The target is Protein NATD1 from Bdelloidea: MEVIHDQLNQEFKIELDKSTSDKAYLSYEYQGDTIDFQHTFVPSKYRGQGIAEKLVQNALSYVDNESSIKRIIPSCSYVANFLLTKAPQYARYLKK

The starting antibody Fv, numbered sequentially along its heavy (HC) and light (LC) chains, is: VH: QITLKESGPTLVKPTQTLTLTCTVSGFSLTKYDVHWIRQPPGKALEWLGVILDTGVPLYNAAFMSRLTITKDNSKNQVVLTMNNMDPVDTATYYCARDSNVSLYFDYWGQGTLVTVSS VL: DIQMTQSPSSLSASVGDRVTITCKASQDLRIGLAWYQQKPGKAPKLLIYDATSRHTGVPDRFSGSGYGTDFTFTISSLQPEDIATYFCQQYDYLPLTFGQGTKLEIK

A model of the two together, with the target as the first chain:
């Protein structure tokens, strides 16, 4: 499953079934040099397969490679927990 | 002048809920993050969590199941709630402001000792 | 979680002595290390941030150095008012973690 960064709709997504338009996504909004991760969604029949983890890992990798982004706001609780438990090395992004 | 001050009960019985209030002055809670940190007697400080300027809380996983941090920007108050207190939770509780550029603490409250005892 | 281990746990020195305290991190840090002074019954006071930078108003006798896992805090000439517990804090990783402290006494 490939993570697609849809910059027009401000989300990282995985297309799960094109016939039903099922997708998993991690949505965000910019506030200047800050990216605010707002919503993580995985359809119930696809849960437990590490899909949300793939979305967040790809989003954090993008942030780390994008010099214009200085701060992360983890408004989404999944992202907040991920930073605490799976990606603690991104602590510096909590500050401006 | 930047100040933080913790207030609340100094004695709590096991299983009860602790509520502490941090009242801040000299800076805006819409611009700075406030953390809660505790120090058990004779032990290292423990980071409990933070409430960000946006109102998003982050909690240390060790306390996450029983910890809530909220704030009221207009009252300059940050509130710690900790459920199911145990004698091992006896500690001095501090609120502290980080520097905004990194996660070190440039201003601390005086601390309040909370004793959890039957 | 990153463990911060301080050495020594206590130290006795004379006024005018050079005092050295170390913190060892369980994993490599970038520069996210601070040093605090805590006097009995008082809140911690920030001395050093980013491993080497003195906080505003901190006397020149206080300094920090180190990188990776090994960090050093130095008082170049101990003064009577420097009696305190000193501890480090890392902030490169969540959760934020603290050293257990070094109690400094004047002999």
């Amino acid at each position: 499953m490939e993570v697609i960064h849809d910059q027009l709709n401000q989300e990282f997504k995985i297309e799960l079934d094109k016939s039903t338009s099922d997708k998993a996504y991690l949505s965000y909004e910019y506030q200047g040099d800050t990216i605010d991760f707002q919503h993580t969604f995985v359809p119930s029949k696809y849960r437990g397969q590490g899909i949300a983890e793939k979305l967040v890992q790809n989003a954090l990798s993008y942030v780390d490679n994008e010099s214009s982004i200085k701060r992360i706001i983890p408004s989404c609780s999944y992202v907040a927990n991920f930073l605490l438990t799976k990606a603690p090395q991104y602590a510096r992004y909590l500050k401006k | 002048q930047i100040t933080l001050k913790e207030s609340g009960p100094t004695l709590v019985k096991p299983t009860q809920t602790l509520t502490l209030t941090c009242t801040v002055s000299g800076f805006s809670l819409t611009k700075y993050d406030v953390h809660w940190i505790r120090q058990p007697p004779g032990k290292a400080l423990e980071w409990l969590g933070v409430i960000l300027d946006t109102g998003v809380p982050l909690y240390n996983a060790a306390f996450m199941s029983r910890l809530t941090i909220t704030k009221d920007n207009s009252k300059n108050q940050v509130v710690l709630t900790m459920n199911n207190m145990d004698p091992v939770d006896t500690a001095t509780y501090y609120c502290a402001r980080d520097s905004n550029v990194s996660l070190y603490f440039d201003y601390w409250g005086q601390g309040t000792l909370v004793t959890v005892s039957s | 979680d990153i463990q911060m281990t301080q050495s020594p746990s206590s130290l006795s020195a004379s006024v005018g002595d050079r005092v050295t305290i170390t913190c060892k991190a369980s994993q490599d840090l970038r520069i996210g290390l601070a040093w605090y002074q805590q006097k009995p019954g008082k809140a911690p006071k920030l001395l050093i941030y980013d491993a080497t930078s003195r906080h505003t108003g901190v006397p020149d006798r206080f300094s920090g150095s180190g990188y990776g896992t090994d960090f050093t805090f130095t008082i170049s000439s101990l003064q009577p008012e420097d009696i305190a517990t000193y501890f480090c804090q890392q902030y490169d990783y969540l959760p934020l973690t603290f050293g257990q402290g070094t109690k400094l006494e004047i002999k």

Every structure and binding effect described here is predicted by computation, not measured.

## Mutant 1: LC Y93Q

LC Y93Q is predicted to reduce binding sharply. In the starting design, the first incumbent, LC Tyr93 of CDR-L3 rests against target Pro88 and Gln89. The mutant cannot be placed reliably, perhaps because glutamine lacks the flat ring that suits a proline surface.

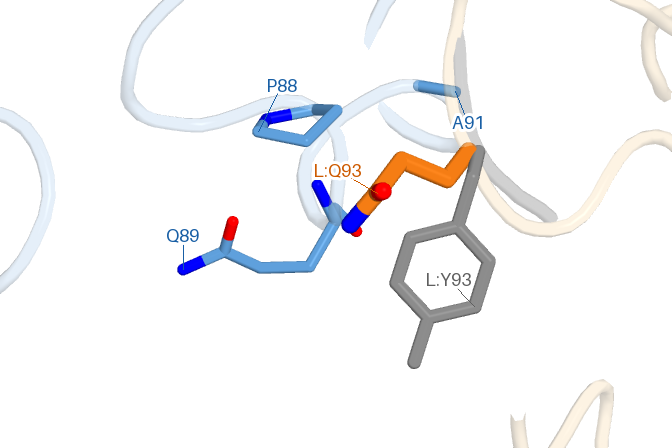
LC Y93Q overlaid on the incumbent's pose, with the old side chain gray, the new one orange, and target Pro88, Gln89 and Ala91 blue. These views use one predicted model apiece and draw its polar contacts as dashes; the text goes by what most predictions agree on, which may be fewer bonds.

## Mutant 2: HC K31Y, HC V101Q, LC R30Q

Incorporating HC K31Y, HC V101Q and LC R30Q is expected to lower affinity greatly. Beforehand, HC Lys31 has a backbone hydrogen bond to target Lys96, HC Val101 grazes target Lys95 and Lys96, and LC Arg30 lies near the similarly charged target Arg92. Any relief of that repulsion appears outweighed, but no dependable complex emerges and no single mutation can be blamed.

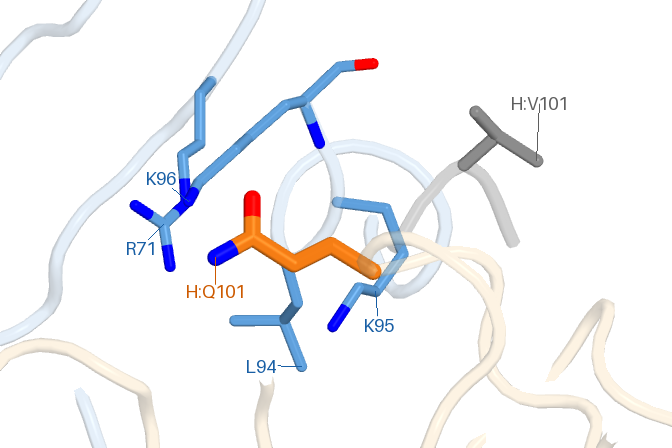
HC V101Q overlaid on the incumbent's pose, near target Arg71, Leu94, Lys95 and Lys96.

## Mutant 3: HC D98M

The computed verdict on HC D98M is strongly detrimental. HC Asp98 of CDR-H3 lies against target Lys95 and forms a salt bridge with it. Methionine cannot pair with that charge, which may explain why the mutant's binding mode is uncertain.

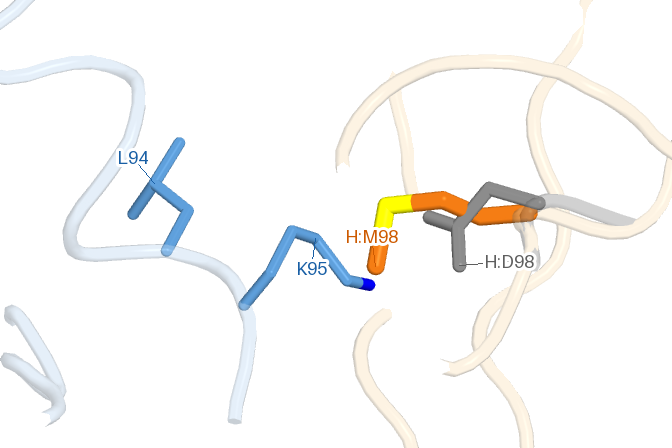
HC D98M overlaid on the incumbent's pose, beside target Leu94 and Lys95.

## Mutant 4: LC L94E

In the model, LC L94E seems to hurt binding severely. LC Leu94 nestles among target Leu84, Ala91 and Leu94, and shares a main-chain hydrogen bond with target Pro88. The mutant has no well-defined placement, plausibly because burying a carboxylate in this nonpolar patch is costly.

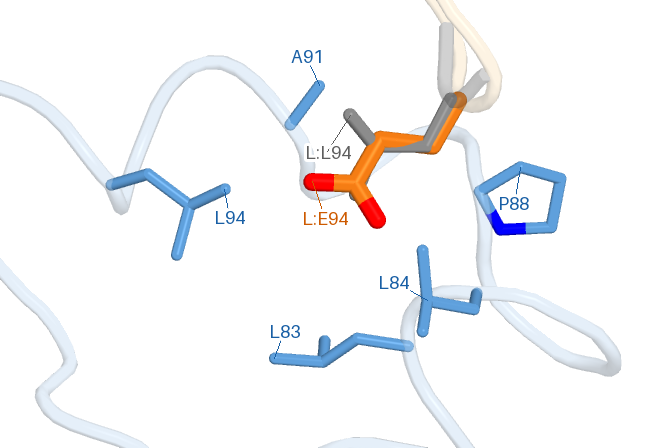
LC L94E overlaid on the incumbent's pose, among target Leu83, Leu84, Pro88, Ala91 and Leu94.

## Mutant 5: HC D33V

The predicted effect of HC D33V is to weaken binding greatly. HC Asp33 of CDR-H1 forms a salt bridge with target Lys95, which valine cannot do, and the mutant's orientation is unresolved. As with HC D98M, the lysine appears to need its acidic partners.

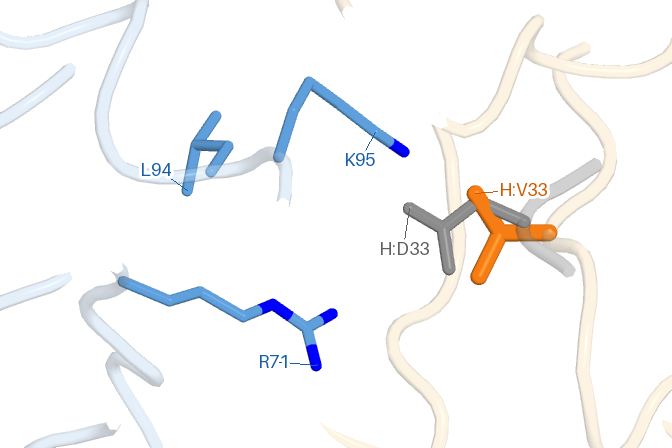
HC D33V overlaid on the incumbent's pose, near target Arg71, Leu94 and Lys95.

## Mutant 6: HC Y59F, HC D98N, HC N100Y

With HC Y59F, D98N and N100Y, modelled binding is probably looser than the incumbent's. HC Tyr59 only brushes target Leu84, as HC Asn100 does target Lys95 and Lys96. Neutralizing HC Asp98, the partner of target Lys95, is therefore a likely cause, although it is not isolated and the mutant's geometry is unreliable.

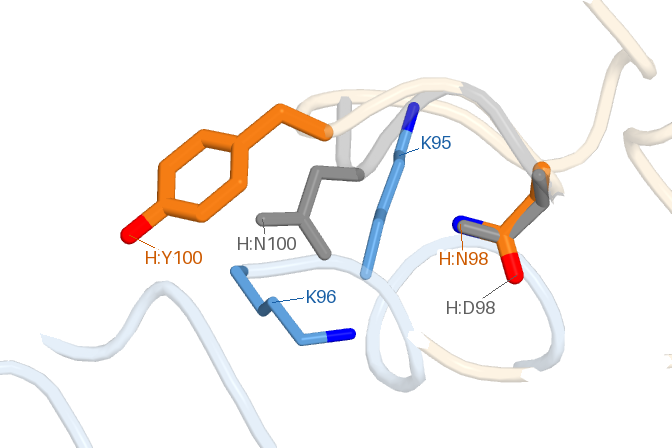
HC N100Y and D98N with target Lys95 and Lys96.

## Mutant 7: HC Y59D

HC Y59D is predicted to enhance binding, and the mutant becomes the incumbent. Tyrosine and aspartate alike only skim target Leu84 from this CDR-H2 position, so local contacts do not explain the gain. Elsewhere, HC Asp33 acquires a salt bridge with target Arg71, suggesting an indirect effect.

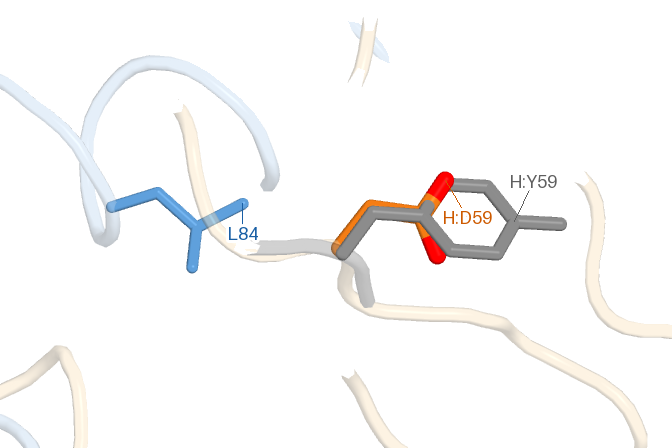
HC Y59D with target Leu84.

## Mutant 8: HC P57L

Introducing HC P57L is expected to reduce affinity steeply. HC Pro57 has only marginal contact with target Ala80, yet the mutant yields no trustworthy complex. The proline may serve to shape CDR-H2 for its neighbours.

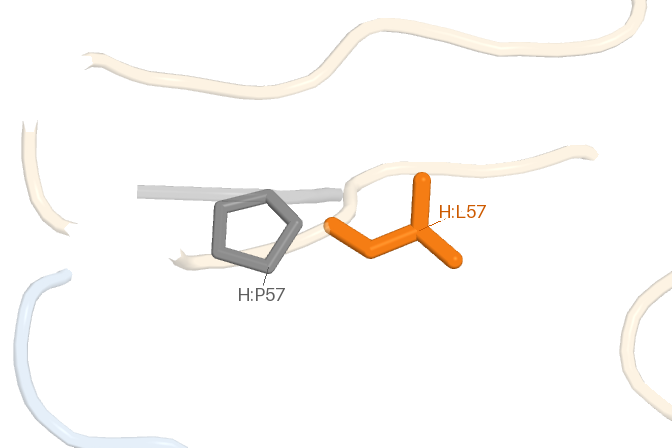
HC P57L, with no target residue close enough to be drawn.

## Mutant 9: HC L103I

HC L103I is computed to be highly detrimental. HC Leu103 of CDR-H3 contacts target Ala91, Leu94 and Lys95, whereas isoleucine retains only the lysine. Branching closer to the backbone apparently spoils the fit to the nonpolar patch.

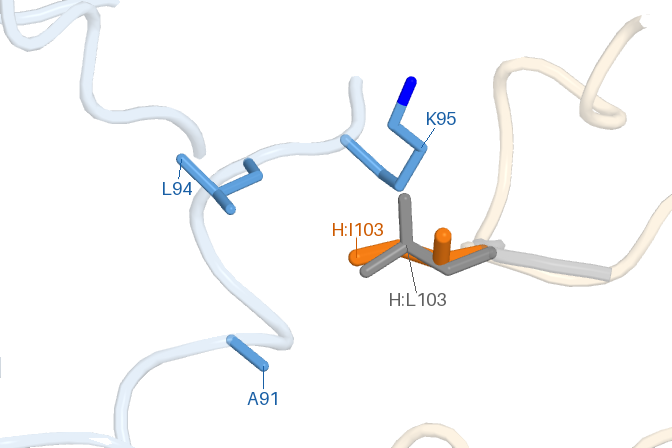
HC L103I with target Ala91, Leu94 and Lys95.

## Mutant 10: HC T54V, HC V101T, HC S102D

Together, HC T54V, V101T and S102D seem to help predicted binding, and all three are carried forward. HC Val54 lies against target Ile73, as threonine did; HC Thr101 stays at the fringe of target Lys95 and Lys96, and HC Asp102 at that of Lys95. Valine may better suit the isoleucine, and aspartate the basic surroundings, but the contributions cannot be separated.

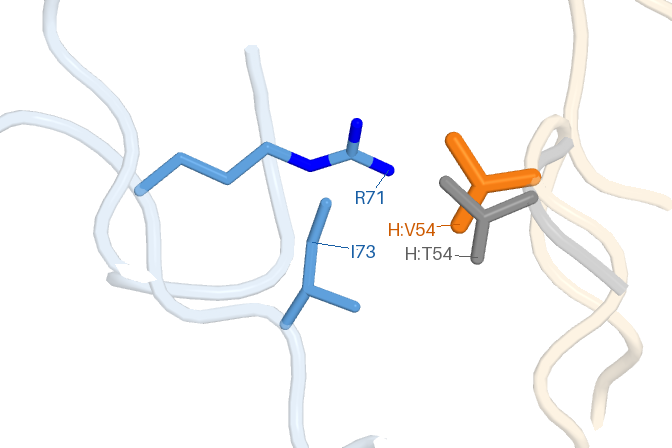
HC T54V with target Arg71 and Ile73.

## Mutant 11: HC N100E

HC N100E leaves predicted binding about as it is and is not retained. The main-chain hydrogen bond between HC Asn100 and target Lys96 gives way to glancing contact, and HC Asp53 loses its salt bridge to that lysine. A new backbone hydrogen bond between HC Ser99 and target Lys95 may compensate.

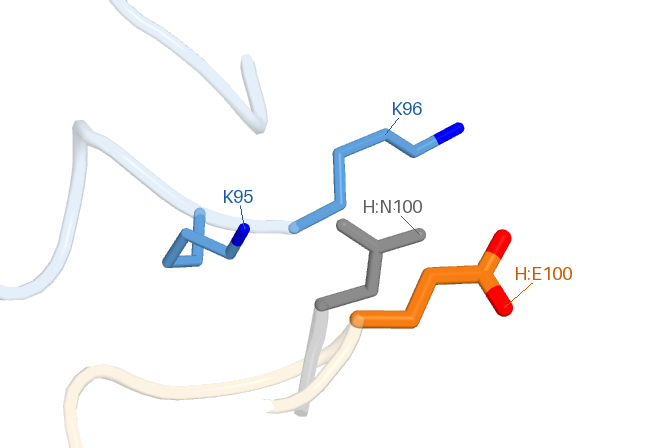
HC N100E with target Lys95 and Lys96.

## Mutant 12: LC Y93F

LC Y93F is probably indistinguishable in computed affinity from the incumbent, which stays. Phenylalanine keeps tyrosine's packing against target Gln89, though not against Pro88. Set beside LC Y93Q, this suggests that the ring matters more than the hydroxyl.

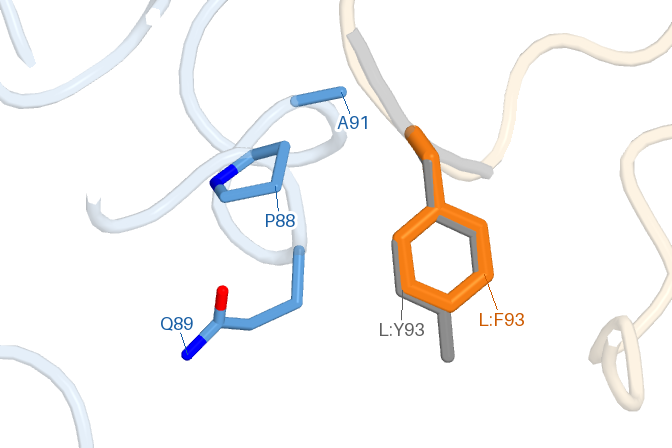
LC Y93F with target Pro88, Gln89 and Ala91.

## Mutant 13: HC L52V

The prediction for HC L52V is much reduced binding. HC Leu52 of CDR-H2 scarcely reaches target Arg71 and Pro74, and the mutant cannot be positioned with confidence. Such light contacts do not explain so large a loss.

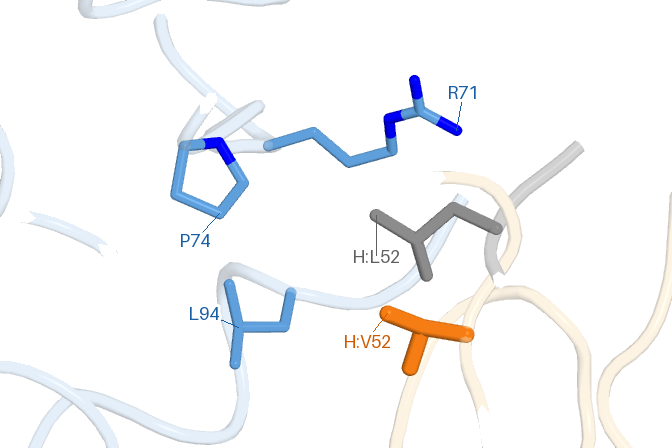
HC L52V with target Arg71, Pro74 and Leu94.

## Mutant 14: HC V56T

Incorporating HC V56T is expected to cut affinity substantially. HC Val56 covers target Ile73, Pro74 and Ser75; threonine loses the serine, and LC Leu94 also ceases to pack against target Pro88. Since valine and threonine are similar in shape, the added polarity is probably at fault.

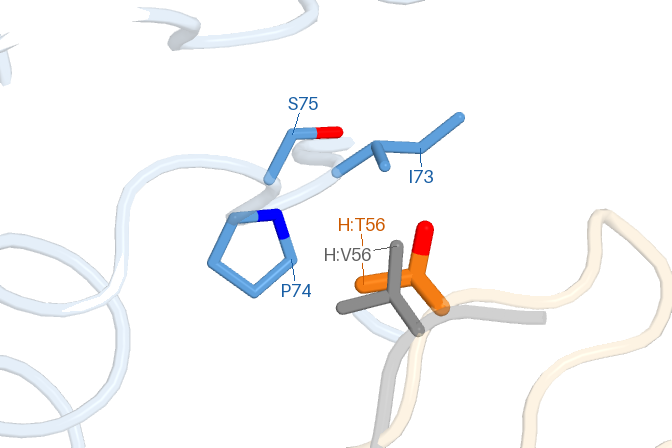
HC V56T with target Ile73, Pro74 and Ser75.

## Mutant 15: LC I31N

The computed verdict on LC I31N is beneficial, making this mutant the incumbent. LC Ile31 of CDR-L1 has no persistent target contact, whereas asparagine hydrogen-bonds to target Arg92. HC Asp102 now lies against that arginine, and both it and LC Asp50 form salt bridges with it. This polar network appears to outweigh the lost packing of HC Leu58 with target Ala80 and HC Met64 with target Asn81.

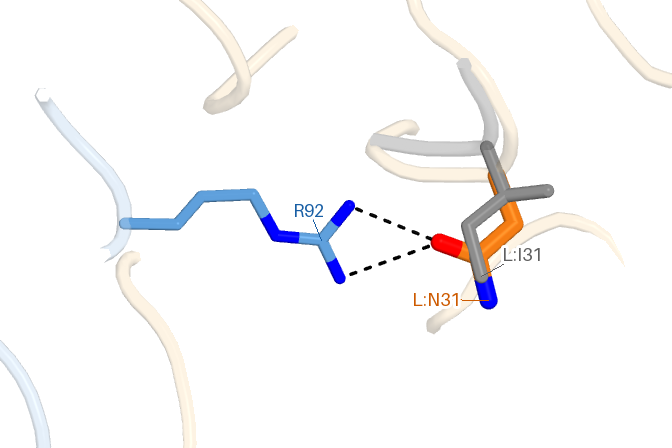
LC I31N with target Arg92.

## Mutant 16: HC D102S, LC N31D, LC D92K

Combining HC D102S, LC N31D and LC D92K seems to hurt modelled binding badly. Target Arg92 loses its salt bridges with HC Asp102, LC Asp92 and LC Asp50, its hydrogen bond with LC Asn31 and its packing with LC Tyr91, while the new residues make fleeting contact at most. HC Asp33 also releases target Arg71, although HC Leu58 regains target Ala80. Dismantling the Arg92 network is the likely cause, but each mutation's share is unknown.

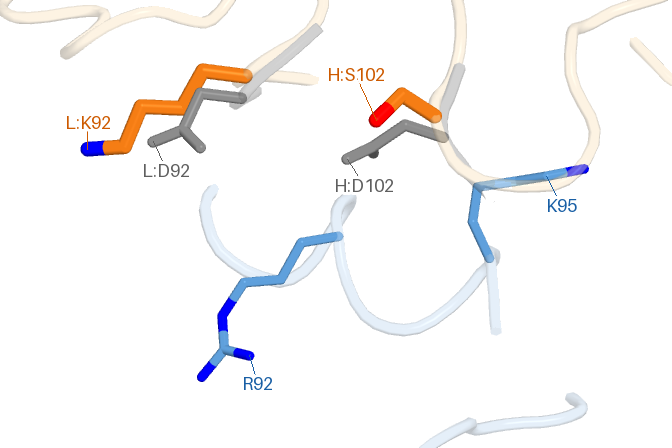
LC D92K and HC D102S with target Arg92 and Lys95.

## Mutant 17: HC L58I

HC L58I weakens predicted binding and is not kept. Both side chains sit against target Pro74, Leu84 and Leu94, so the contacts leave the loss unexplained; the β-branched isomer may simply fit less well.

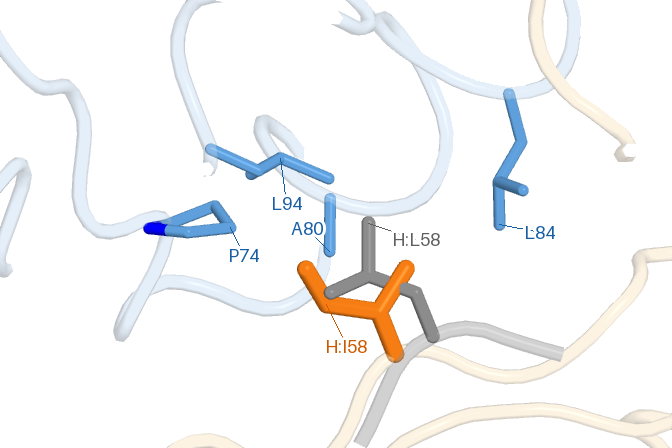
HC L58I with target Pro74, Ala80, Leu84 and Leu94.

## The final design and the target's preferences

Mutant 15 is the best overall, carrying HC T54V, Y59D, V101T and S102D with LC I31N, and is predicted to bind far better than the starting design.

Its sequence is: VH: QITLKESGPTLVKPTQTLTLTCTVSGFSLTKYDVHWIRQPPGKALEWLGVILDVGVPLDNAAFMSRLTITKDNSKNQVVLTMNNMDPVDTATYYCARDSNTDLYFDYWGQGTLVTVSS VL: DIQMTQSPSSLSASVGDRVTITCKASQDLRNGLAWYQQKPGKAPKLLIYDATSRHTGVPDRFSGSGYGTDFTFTISSLQPEDIATYFCQQYDYLPLTFGQGTKLEIK

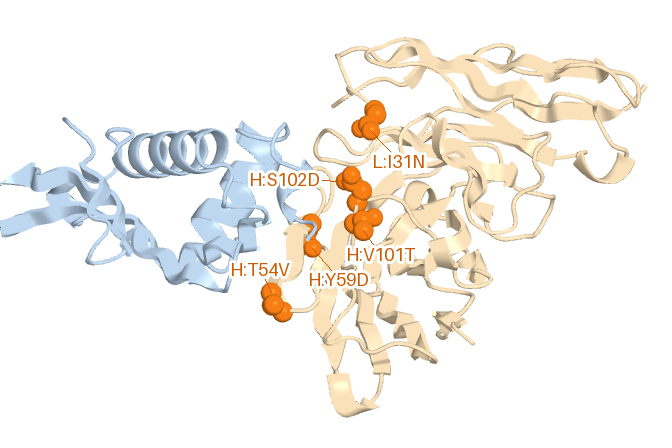
The final complex, with the target pale blue, the binder pale orange and side chains that differ from the start as orange spheres.

The predictions favor acidic partners for the target's basic residues: HC Asp33 and Asp98 for Lys95, HC Asp33 and Asp53 for Arg71, and HC Asp53 for Lys96. Around target Arg92 they favor HC Asp102, LC Asp50 and LC Asp92, with a hydrogen-bonding amide at LC position 31. Extra acid is not always rewarded, as HC N100E shows.

For the target's nonpolar surfaces, around Ile73 and Pro74 and from Leu84 to Leu94, they favor leucine at LC 94, HC 58 and HC 103, valine at HC 56 and an aromatic ring at LC 93. HC Leu52 and Pro57 are best retained despite their slight contacts. The predictions argue against removing the paired acids, placing charge or polarity in the hydrophobic contacts, and exchanging the interface leucines for β-branched residues.